Our target was the ABM domain-containing protein from the fungus Cladophialophora, and the sequence shown may be only one domain of it: MSKALQIPHEGITFHVTYKIDPSNVDKFIEALRPAWEATCNMPECIYFDVFHFSSEPGTFRITEVWNRDMEWIEENHVAKDHYQRYRNAIGSIVLKREFEILDRLQKWSIVKKGYLEGSVKTKDEL

The binder was a 90-residue miniprotein, and this was its first parent sequence: MEPAPPVEFTRPDSLDAKKLKELIVLVRMALRMLRSGQENDLTFRKGGGFSISVNVDPDDDDDDAEERTKRNRQEAIDFLERALEELEKQ

Predicted complex (target, then binder):
């Protein structure tokens, strides 16, 4: 009998780690902004957050949670013009990109009411 | 001294239809990003034994480093295209 844990089939998490020379951090952030805007306007991306490694300047992690499978994401996000423009904008300054791709165990998830206070406003916020 | 190949591709021990589909999509994503001609060091890891690591940087930073990077990039693309063809036959 293999592993008993049931894996939900309704979503993919990406953890994407970027290694960038610290002198290019501002350029990276400006290139990220339109990609962030396009992705946040996609209802299929249900969580997006950006982290910086304080002990490793220029290393960022972006966490994305999607309520679609990998094939949908490749065809409807990665293959689209907004992502291609993003790749073009960062291609000369990113030293390494590492994608970690995870199935979400949704029943263990929790988000507290105040998590987004002072950050991005969703379309549902009024 | 043989240089490391530009692509390291790790498969899971077993492939069901779902894992096969996910692997095919992962290879397509890697090809798309590699064909852009801009990023030289990419890694994709998915649990269950999937990984694709692509590094097309040259071993040395000498006068022909740019030409070797181009050659390494084409070698990586050719490898992944062949892998994709084989996966899609299953």
């Amino acid at each position: 009998m293999s592993k008993a844990l049931q894996i939900p089939h309704e979503g993919i998490t990406f953890h994407v780690t970027y290694k960038i020379d610290p002198s290019n951090v501002d350029k990276f952030i400006e290139a990220l902004r339109p990609a962030w805007e396009a992705t946040c306007n996609m209802p299929e991306c249900i969580y997006f957050d950006v982290f910086h490694f304080s002990s490793e300047p220029g290393t960022f992690r972006i966490t994305e949670v999607w309520n679609r499978d990998m094939e949908w994401i490749e065809e409807n996000h990665v293959a689209k013009d907004h992502y291609q423009r993003y790749r073009n904008a960062i291609g000369s300054i990113v030293l390494k990109r590492e994608f970690e791709i995870l199935d979400r165990l949704q029943k263990w998830s929790i988000v507290k009411k105040g998590y987004l206070e002072g950050s991005v406003k969703t379309k549902d916020e009024l | 001294m043989e240089p490391a190949p530009p692509v390291e591709f790790t498969r899971p021990d077993s492939l069901d239809a779902k894992k096969l589909k996910e692997l095919i999509v992962l290879v397509r994503m890697a090809l798309r990003m590699l064909r852009s001609g801009q990023e030289n060091d990419l890694t994709f890891r998915k649990g269950g034994g999937f990984s694709i690591s692509v590094n097309v940087d040259p071993d040395d930073d000498d006068d022909d480093a740019e030409e070797r990077t181009k050659r390494n990039r084409q070698e990586a693309i050719d490898f992944l295209e062949r892998a994709l063809e084989e996966l899609e036959k299953q």

Every structure and every effect described here was computed; nothing was measured at the bench.

We began with Arg32Gln/Thr43Glu. With the parent sequence as the baseline, this variant was predicted to keep affinity for the target at about the same level, so the parent stayed in place. Arg32, on the binder's first helix, had paired in charge with the target's Glu74 and rested against Val78, Ala79 and Arg87. Gln32 kept only the Arg87 contact. On the binder's second strand, Glu43 kept the backbone hydrogen bonds to the target's Arg97 and Phe99 and gained a salt bridge with Lys96, though it also sat near the like-charged Glu98. Perhaps the new charge pair made up for the lost one.

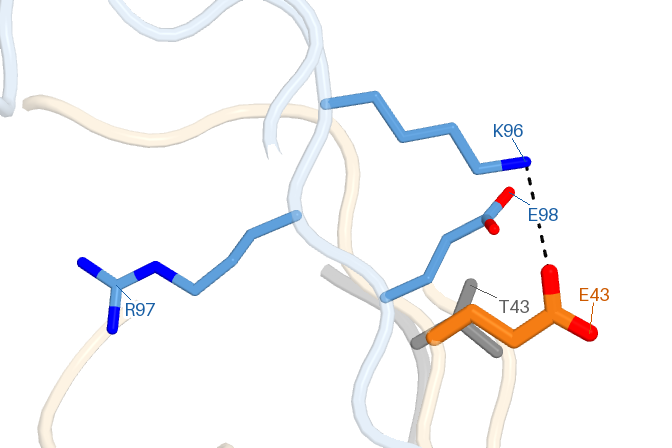
Thr43Glu beside the target's Lys96, Arg97 and Glu98, with the old side chain in gray, the new one in orange and the target's residues in blue. Throughout, dashed lines are the polar contacts of just the one model drawn; the text follows the consensus of the predictions, so the two can differ.

Next came Glu22Val/Arg32His/Glu39Leu. If these substitutions were made, binding to the target would probably be badly compromised, and the parent was kept. In the parent, Glu22 lay against the target's Met70, Arg32 paired with Glu74, and Glu39, in the loop after the helix, paired with Arg97. The model could not place this variant reliably, so its new contacts can't be described. One likely cost was at position 39, where an uncharged leucine could not keep the salt bridge with Arg97.

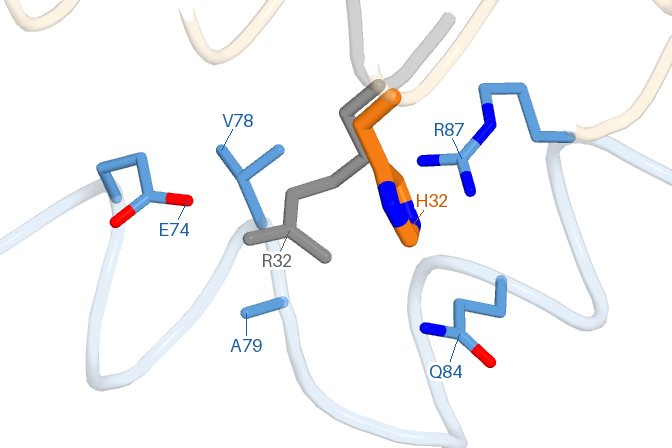
Arg32His, with the target's Glu74, Val78, Ala79, Gln84 and Arg87.

Then we looked at Arg32Gln/Asp41Glu. In this variant, the bond with the target was predicted to be weaker than in the parent sequence, which therefore stood. Gln32 again lost the salt bridge with Glu74 and kept Arg87. Asp41, at the start of the binder's second strand, had touched the target's Lys96 and shared a backbone hydrogen bond with Arg97. Glu41 kept both and added a salt bridge with Lys96. On paper that looks like a gain, so the contacts don't explain the drop.

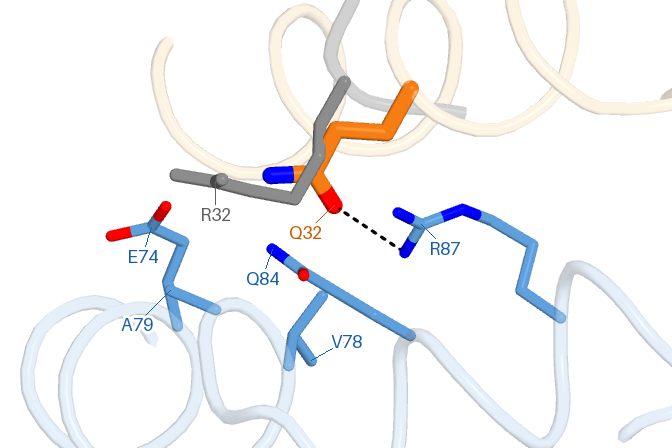
Arg32Gln, with the target's Glu74, Val78, Ala79, Gln84 and Arg87.

The following variant was Leu23Ala/Arg45Lys/Lys46Arg. Its predicted outcome was a more stable complex with the target, and it became the new parent sequence. Residue 23, on the helix, had no steady contact before or after. On the second strand, Lys45 kept the salt bridge with the target's Glu98 but gave up the one with Glu100. Arg46 kept its neighbor's salt bridge with Asp103 and the packing on Met70 and Ile101, and its side chain added a hydrogen bond to the backbone of Ile101. That extra bond may have helped, but the three substitutions were not separated.

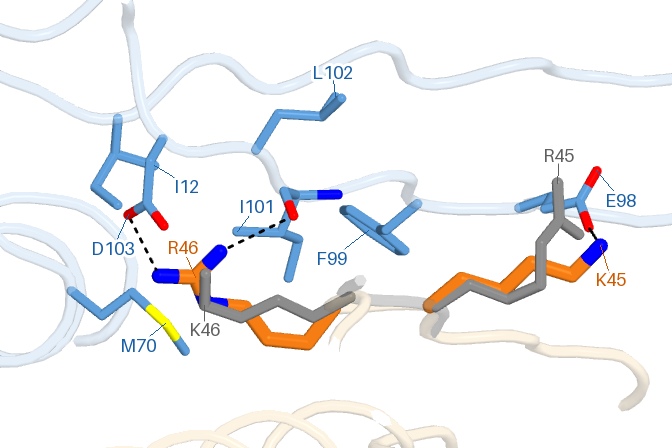
Arg45Lys and Lys46Arg, with the target's Ile12, Met70, Glu98, Phe99, Ile101, Leu102 and Asp103.

On that new parent we tried Lys21Glu/Leu42Gln. Given these substitutions, the variant was expected to fall far short of the parent sequence in binding the target, and it was dropped. Lys21, early in the helix, had packed on the target's Glu71 and paired with its charge; Glu21 made no steady contact. At position 42, on the strand, both side chains only grazed the target. An acid facing Glu71 probably did much of the harm, since like charges repel, though Leu42Gln may have contributed.

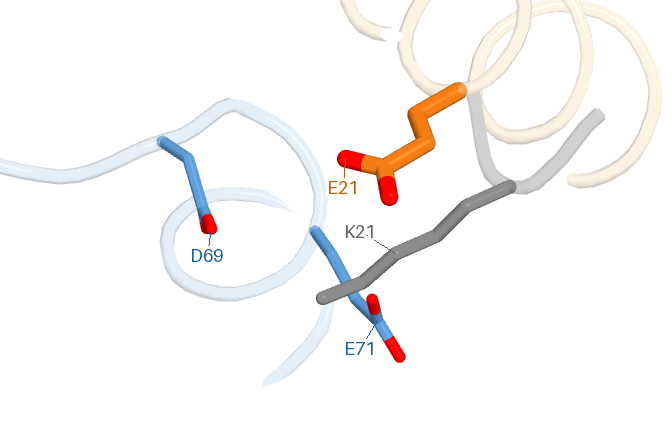
Lys21Glu, with the target's Asp69 and Glu71.

Position 21 came back in Pro12Ser/Lys21Arg/Arg32Glu. Against the parent sequence, this variant was predicted to raise affinity for the target, and it was carried forward. Residue 12 lay in a loop away from the target. Arg21 held the same contact and salt bridge with Glu71 that lysine had. At position 32 the charge was reversed: arginine's salt bridge with Glu74 went, and Glu32 formed one with the target's Arg87 instead. Meanwhile the binder's own Arg28 took up Glu74. An acid facing a basic Arg87 is a sensible match, but the gain belongs to the set.

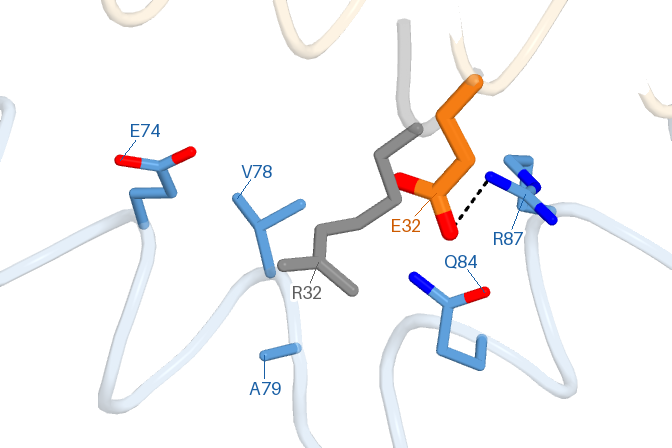
Arg32Glu, with the target's Glu74, Val78, Ala79, Gln84 and Arg87.

Asp41Asn/Thr43Ile was next. If it were made, binding of this binder to the target would probably be untouched, and the parent sequence did not change. Asn41 kept its contact with the target's Lys96 and its backbone hydrogen bond with Arg97. Ile43 kept its backbone bonds to Arg97 and Phe99, stayed on Glu98 and reached Lys96 too. It seems that the backbone pairing mattered more here than the side chains.

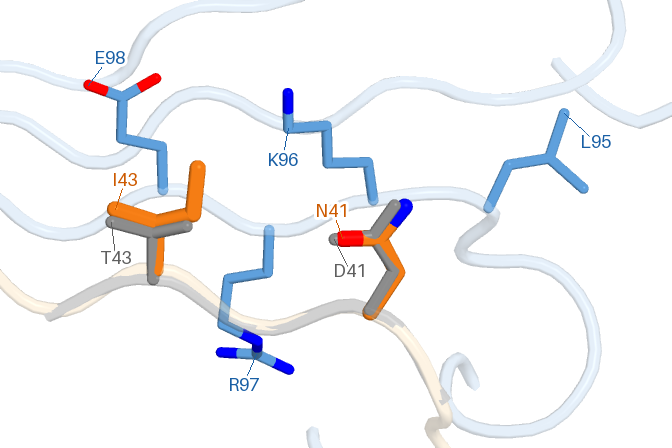
Asp41Asn and Thr43Ile, with the target's Leu95, Lys96, Arg97 and Glu98.

With Val25Ala/Met29Tyr/Arg46Tyr, the predicted bond with the target was much weaker than in the parent sequence, and we went no further with it. Val25, mid-helix, had packed on the target's Met70, Glu71 and Glu74; Met29 had rested on Val78; Arg46 had paired with Asp103. No trustworthy pose came out, so we can't say what replaced those contacts. Alanine's smaller side chain probably filled less of the space at position 25, but any of the three could have been to blame.

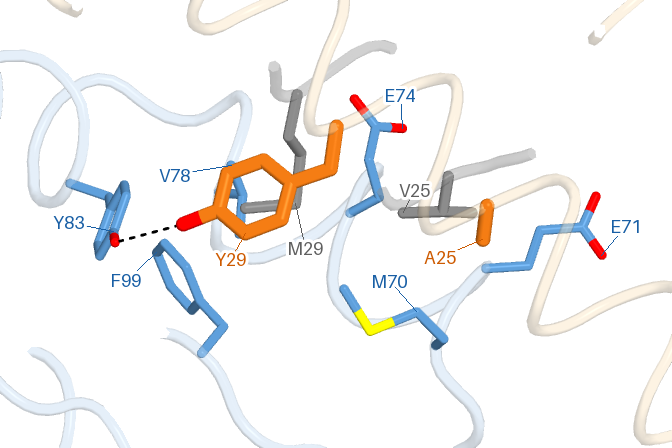
Val25Ala and Met29Tyr, with the target's Met70, Glu71, Glu74, Val78, Tyr83 and Phe99.

Glu22Gln/Phe44Glu/Arg46Gln followed. The predicted outcome was a strongly destabilized complex with the target, so the parent sequence remained. Glu22 had touched the target's Ile12 and Ile101, Phe44 had packed on Phe99, and Arg46 had paired with Asp103. Again the model gave no dependable placement. Putting a charged acid where one aromatic ring had packed on another was probably costly.

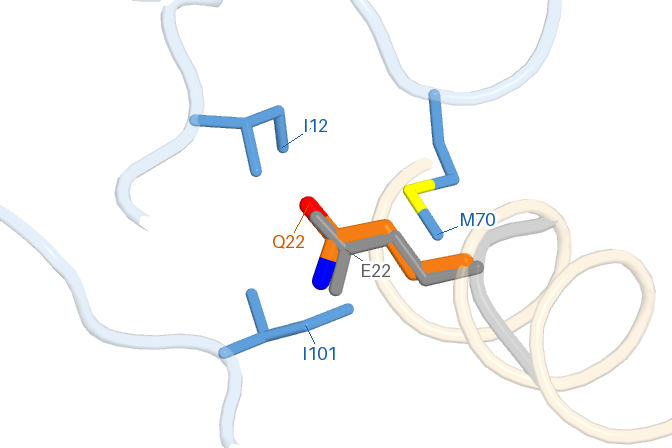
Glu22Gln, with the target's Ile12, Met70 and Ile101.

Then came Arg28Tyr/Arg46Ser. This variant was expected to fall short of the parent sequence in binding the target, and it was set aside. On the helix, Tyr28 still packed on the target's Glu74 but lost arginine's salt bridge with it. On the strand, Ser46 brushed Ile101 and no longer paired with Asp103. The binder's Arg21 also let go of Glu71. The simplest reading is that two basic side chains had been removed from an acidic stretch of the target.

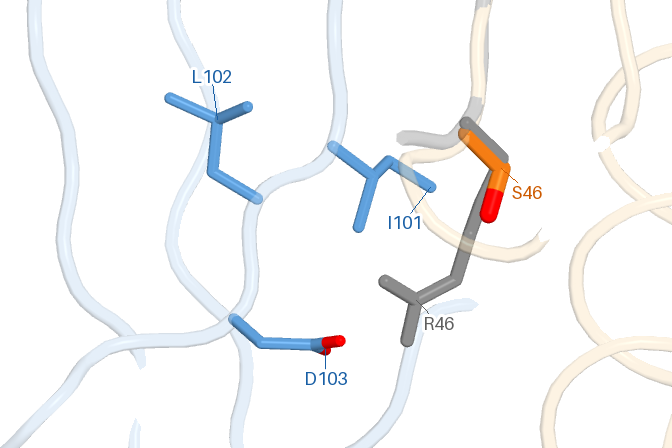
Arg46Ser, with the target's Ile101, Leu102 and Asp103.

In Asp41Asn/Leu42Ala/Arg82Lys, affinity for the target was predicted to hold at the parent's level, and the parent stayed. Asn41 repeated what it had done before, keeping Lys96 and the backbone bond with Arg97. Ala42 still packed on Arg97, and residue 82, on the binder's second helix, was clear of the target. Apparently a small nonpolar side chain was enough at position 42.

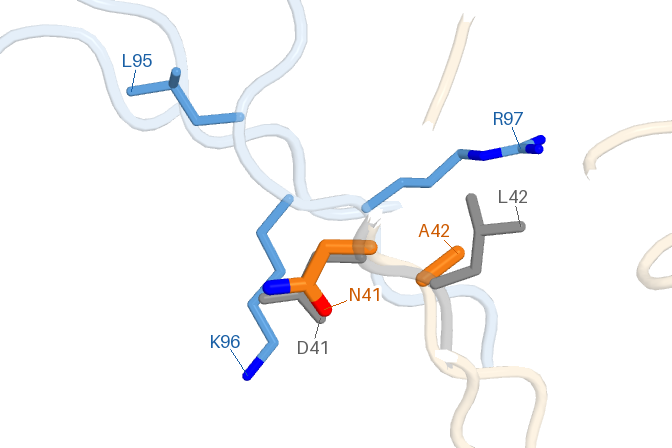
Asp41Asn and Leu42Ala, with the target's Leu95, Lys96 and Arg97.

If Glu22Ile/Glu32Lys/Glu39Val were made, binding to the target would probably be severely compromised, and the parent sequence held. Ile22 moved from the target's Ile12 and Ile101 to Met70. Lys32 gave up the salt bridge with Arg87 for one with Glu74. Val39 still touched Arg97 but could not pair with its charge. As with leucine at 39 earlier, that missing acid probably hurt, though the other two changes were never ruled out.

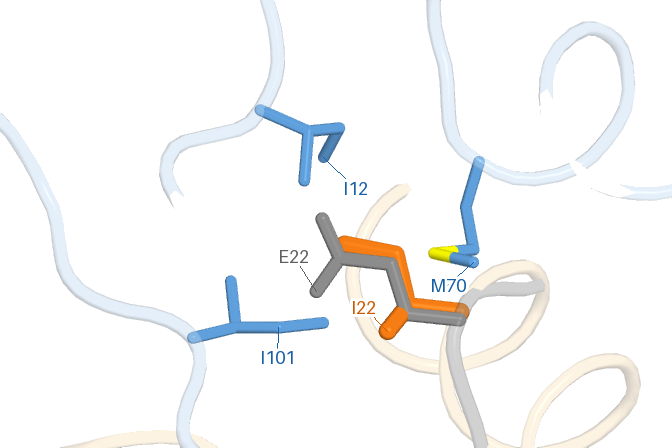
Glu22Ile, with the target's Ile12, Met70 and Ile101.

In the Val25Asn/Arg28Tyr/Lys45Trp variant, the bond with the target was predicted to be far weaker than in the parent sequence, which we kept. Val25 had packed on Met70, Glu71 and Glu74, Arg28 had paired with Glu74, and Lys45 had paired with Glu98 while packing on Glu98 and Glu100. The pose was too uncertain to read. Tryptophan brings bulk but no positive charge for those acids, which may be part of the answer.

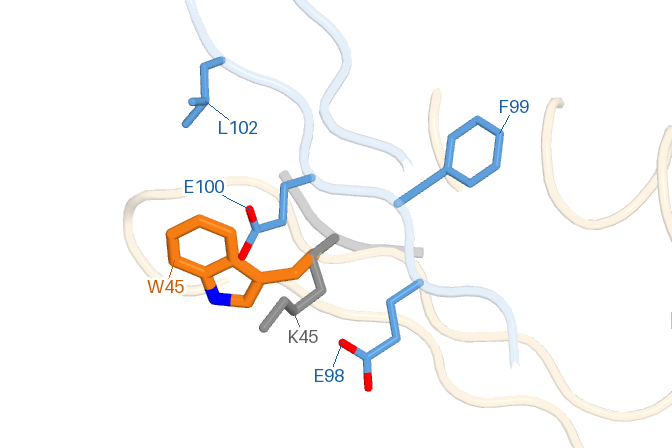
Lys45Trp, with the target's Glu98, Phe99, Glu100 and Leu102.

Ser36Asn/Arg46Lys was a gentler pair. Even so, the predicted outcome was a destabilized complex with the target, and it was not adopted. Lys46 kept both the packing on Ile101 and the salt bridge with Asp103, while Asn36, near the end of the helix, only skimmed Arg87. The binder's Glu22 shifted off Ile101 and toward the like-charged Asp103, which might account for some of the loss. The contacts at the two substituted positions do not.

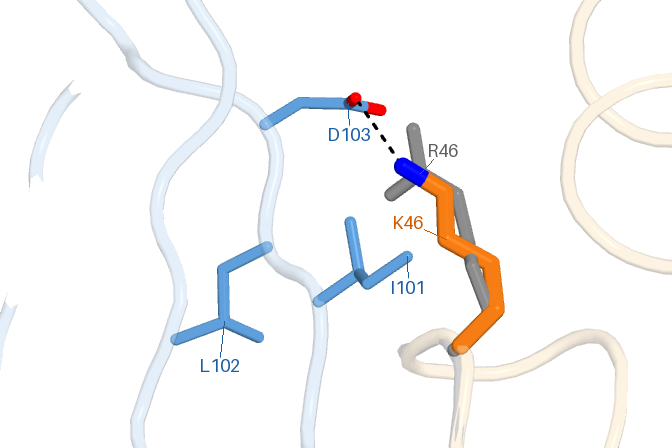
Arg46Lys, with the target's Ile101, Leu102 and Asp103.

Gln38Leu/Asp41Asn/Leu42Ala was expected to equal the parent sequence in binding the target, so nothing was carried over. Gln38, in the loop after the helix, had hydrogen-bonded to the target's Arg87 and Asn88 and packed on Gly91. Leu38 packed on Arg87 and Asn88 instead. Asn41 and Ala42 behaved as before. Nonpolar contact may have stood in for the lost hydrogen bonds.

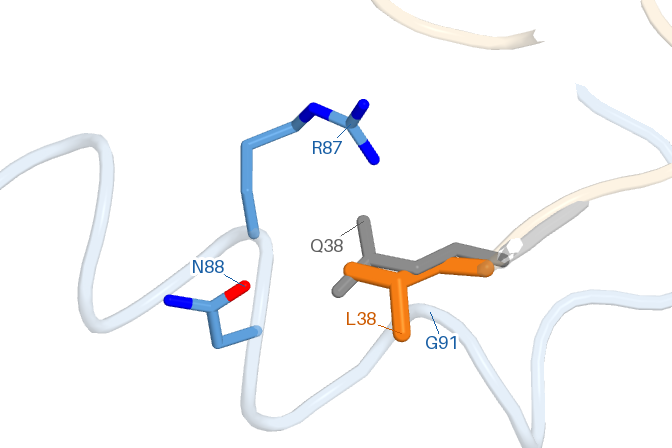
Gln38Leu, in the variant with Asp41Asn and Leu42Ala, with the target's Arg87, Asn88 and Gly91.

The same leucine returned in Gln38Leu/Gly49Asp. Measured against the parent sequence, this variant was predicted to raise affinity for the target, and it became the new parent. Leu38 gave up the hydrogen bonds and packed on Gly91, while the binder's Leu26 gained contact with Met70. Residue 49, on the third strand, touched nothing on the target before or after. Leucine's nonpolar side chain suits a surface like Gly91, but the contacts can't divide the credit between the two.

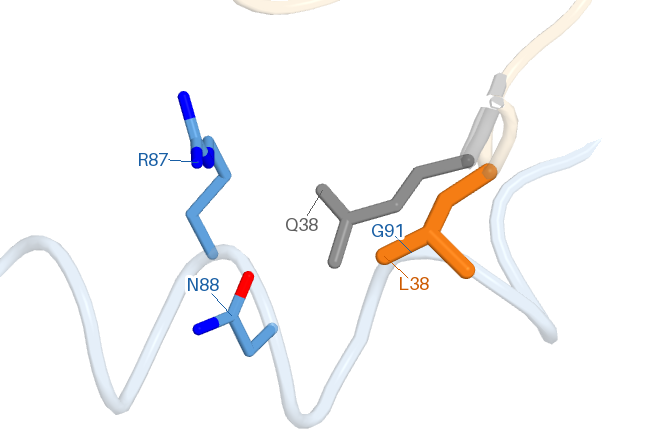
Gln38Leu, in the variant with Gly49Asp, with the target's Arg87, Asn88 and Gly91.

From there we went to Met1Gly/Asp41Asn. If it were made, binding to the target would probably be untouched, and the parent sequence stayed. Residue 1 sat away from the target, and Asn41 once more kept Lys96 and the backbone bond with Arg97. The aspartate's charge seems to have counted for little.

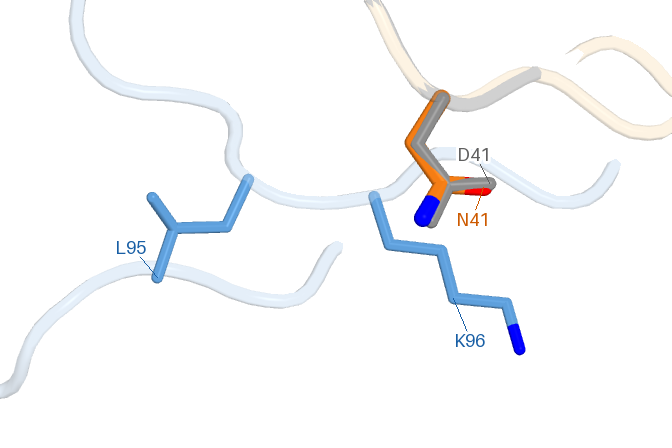
Asp41Asn, in the variant with Met1Gly, with the target's Leu95 and Lys96.

Last was Asp41Asn/Pro58Ala/Glu75Phe. Here the bond with the target was predicted to be as strong as in the parent sequence, which was left as it was. Asn41 kept its usual contacts, and positions 58 and 75 had none to lose. The backbone hydrogen bond between the binder's Gly47 and the target's Ile101 disappeared, with no clear predicted penalty.

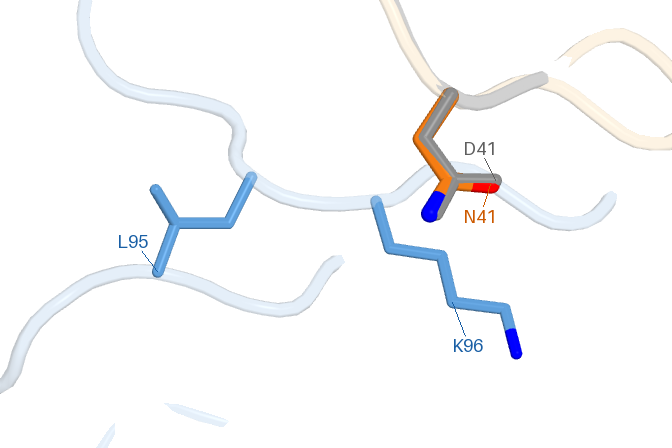
Asp41Asn, in the variant with Pro58Ala and Glu75Phe, with the target's Leu95 and Lys96.

So the best design overall was the Gln38Leu/Gly49Asp variant, which also carried Pro12Ser, Lys21Arg, Leu23Ala, Arg32Glu, Arg45Lys and Lys46Arg. It was predicted to bind far better than the starting design, and this is its sequence: MEPAPPVEFTRSDSLDAKKLREAIVLVRMALEMLRSGLENDLTFKRGGDFSISVNVDPDDDDDDAEERTKRNRQEAIDFLERALEELEKQ

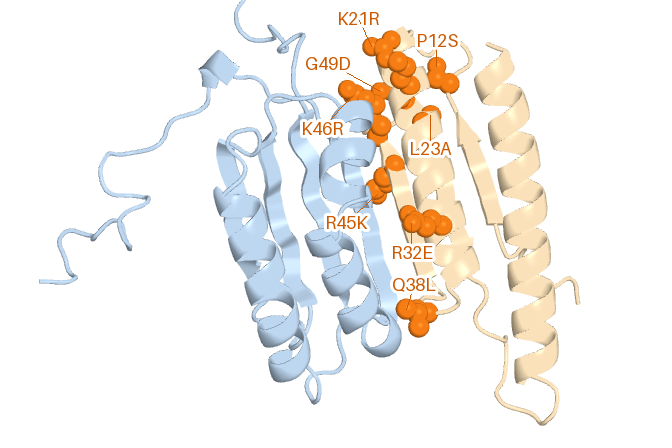
The whole final complex, with the target in pale blue, the binder in pale orange and the side chains that differ from the start as orange spheres.

What did this target want from a binder? Mostly, the predictions favored matched charges around a nonpolar core. On the helix, they favored a basic residue at 21 for the target's Glu71, with arginine or lysine both serviceable, and probably arginine at 28 for Glu74. Glutamate at 32, facing Arg87, was part of a winning set. In the loop, glutamate at 39 looked worth keeping for Arg97, and leucine at 38 was at least tolerated.

On the strand, lysine at 45 suited Glu98, and arginine at 46 suited Asp103; every replacement of that arginine came in a weaker variant, although always with company. Positions 41 and 43 mainly offered their backbones to Arg97 and Phe99, so their side chains had some freedom, though glutamate at 41 appeared in a weaker variant. Position 42 accepted alanine.

For the core, the predictions favored keeping valine at 25, methionine at 29 and phenylalanine at 44. What to avoid, then, is an acid at 21 or 44, a shrunken or polar residue at 25, and the loss of charge at 39, 45 or 46. Most of these warnings come from substitutions made together, so they are best treated as strong hints and tested one at a time.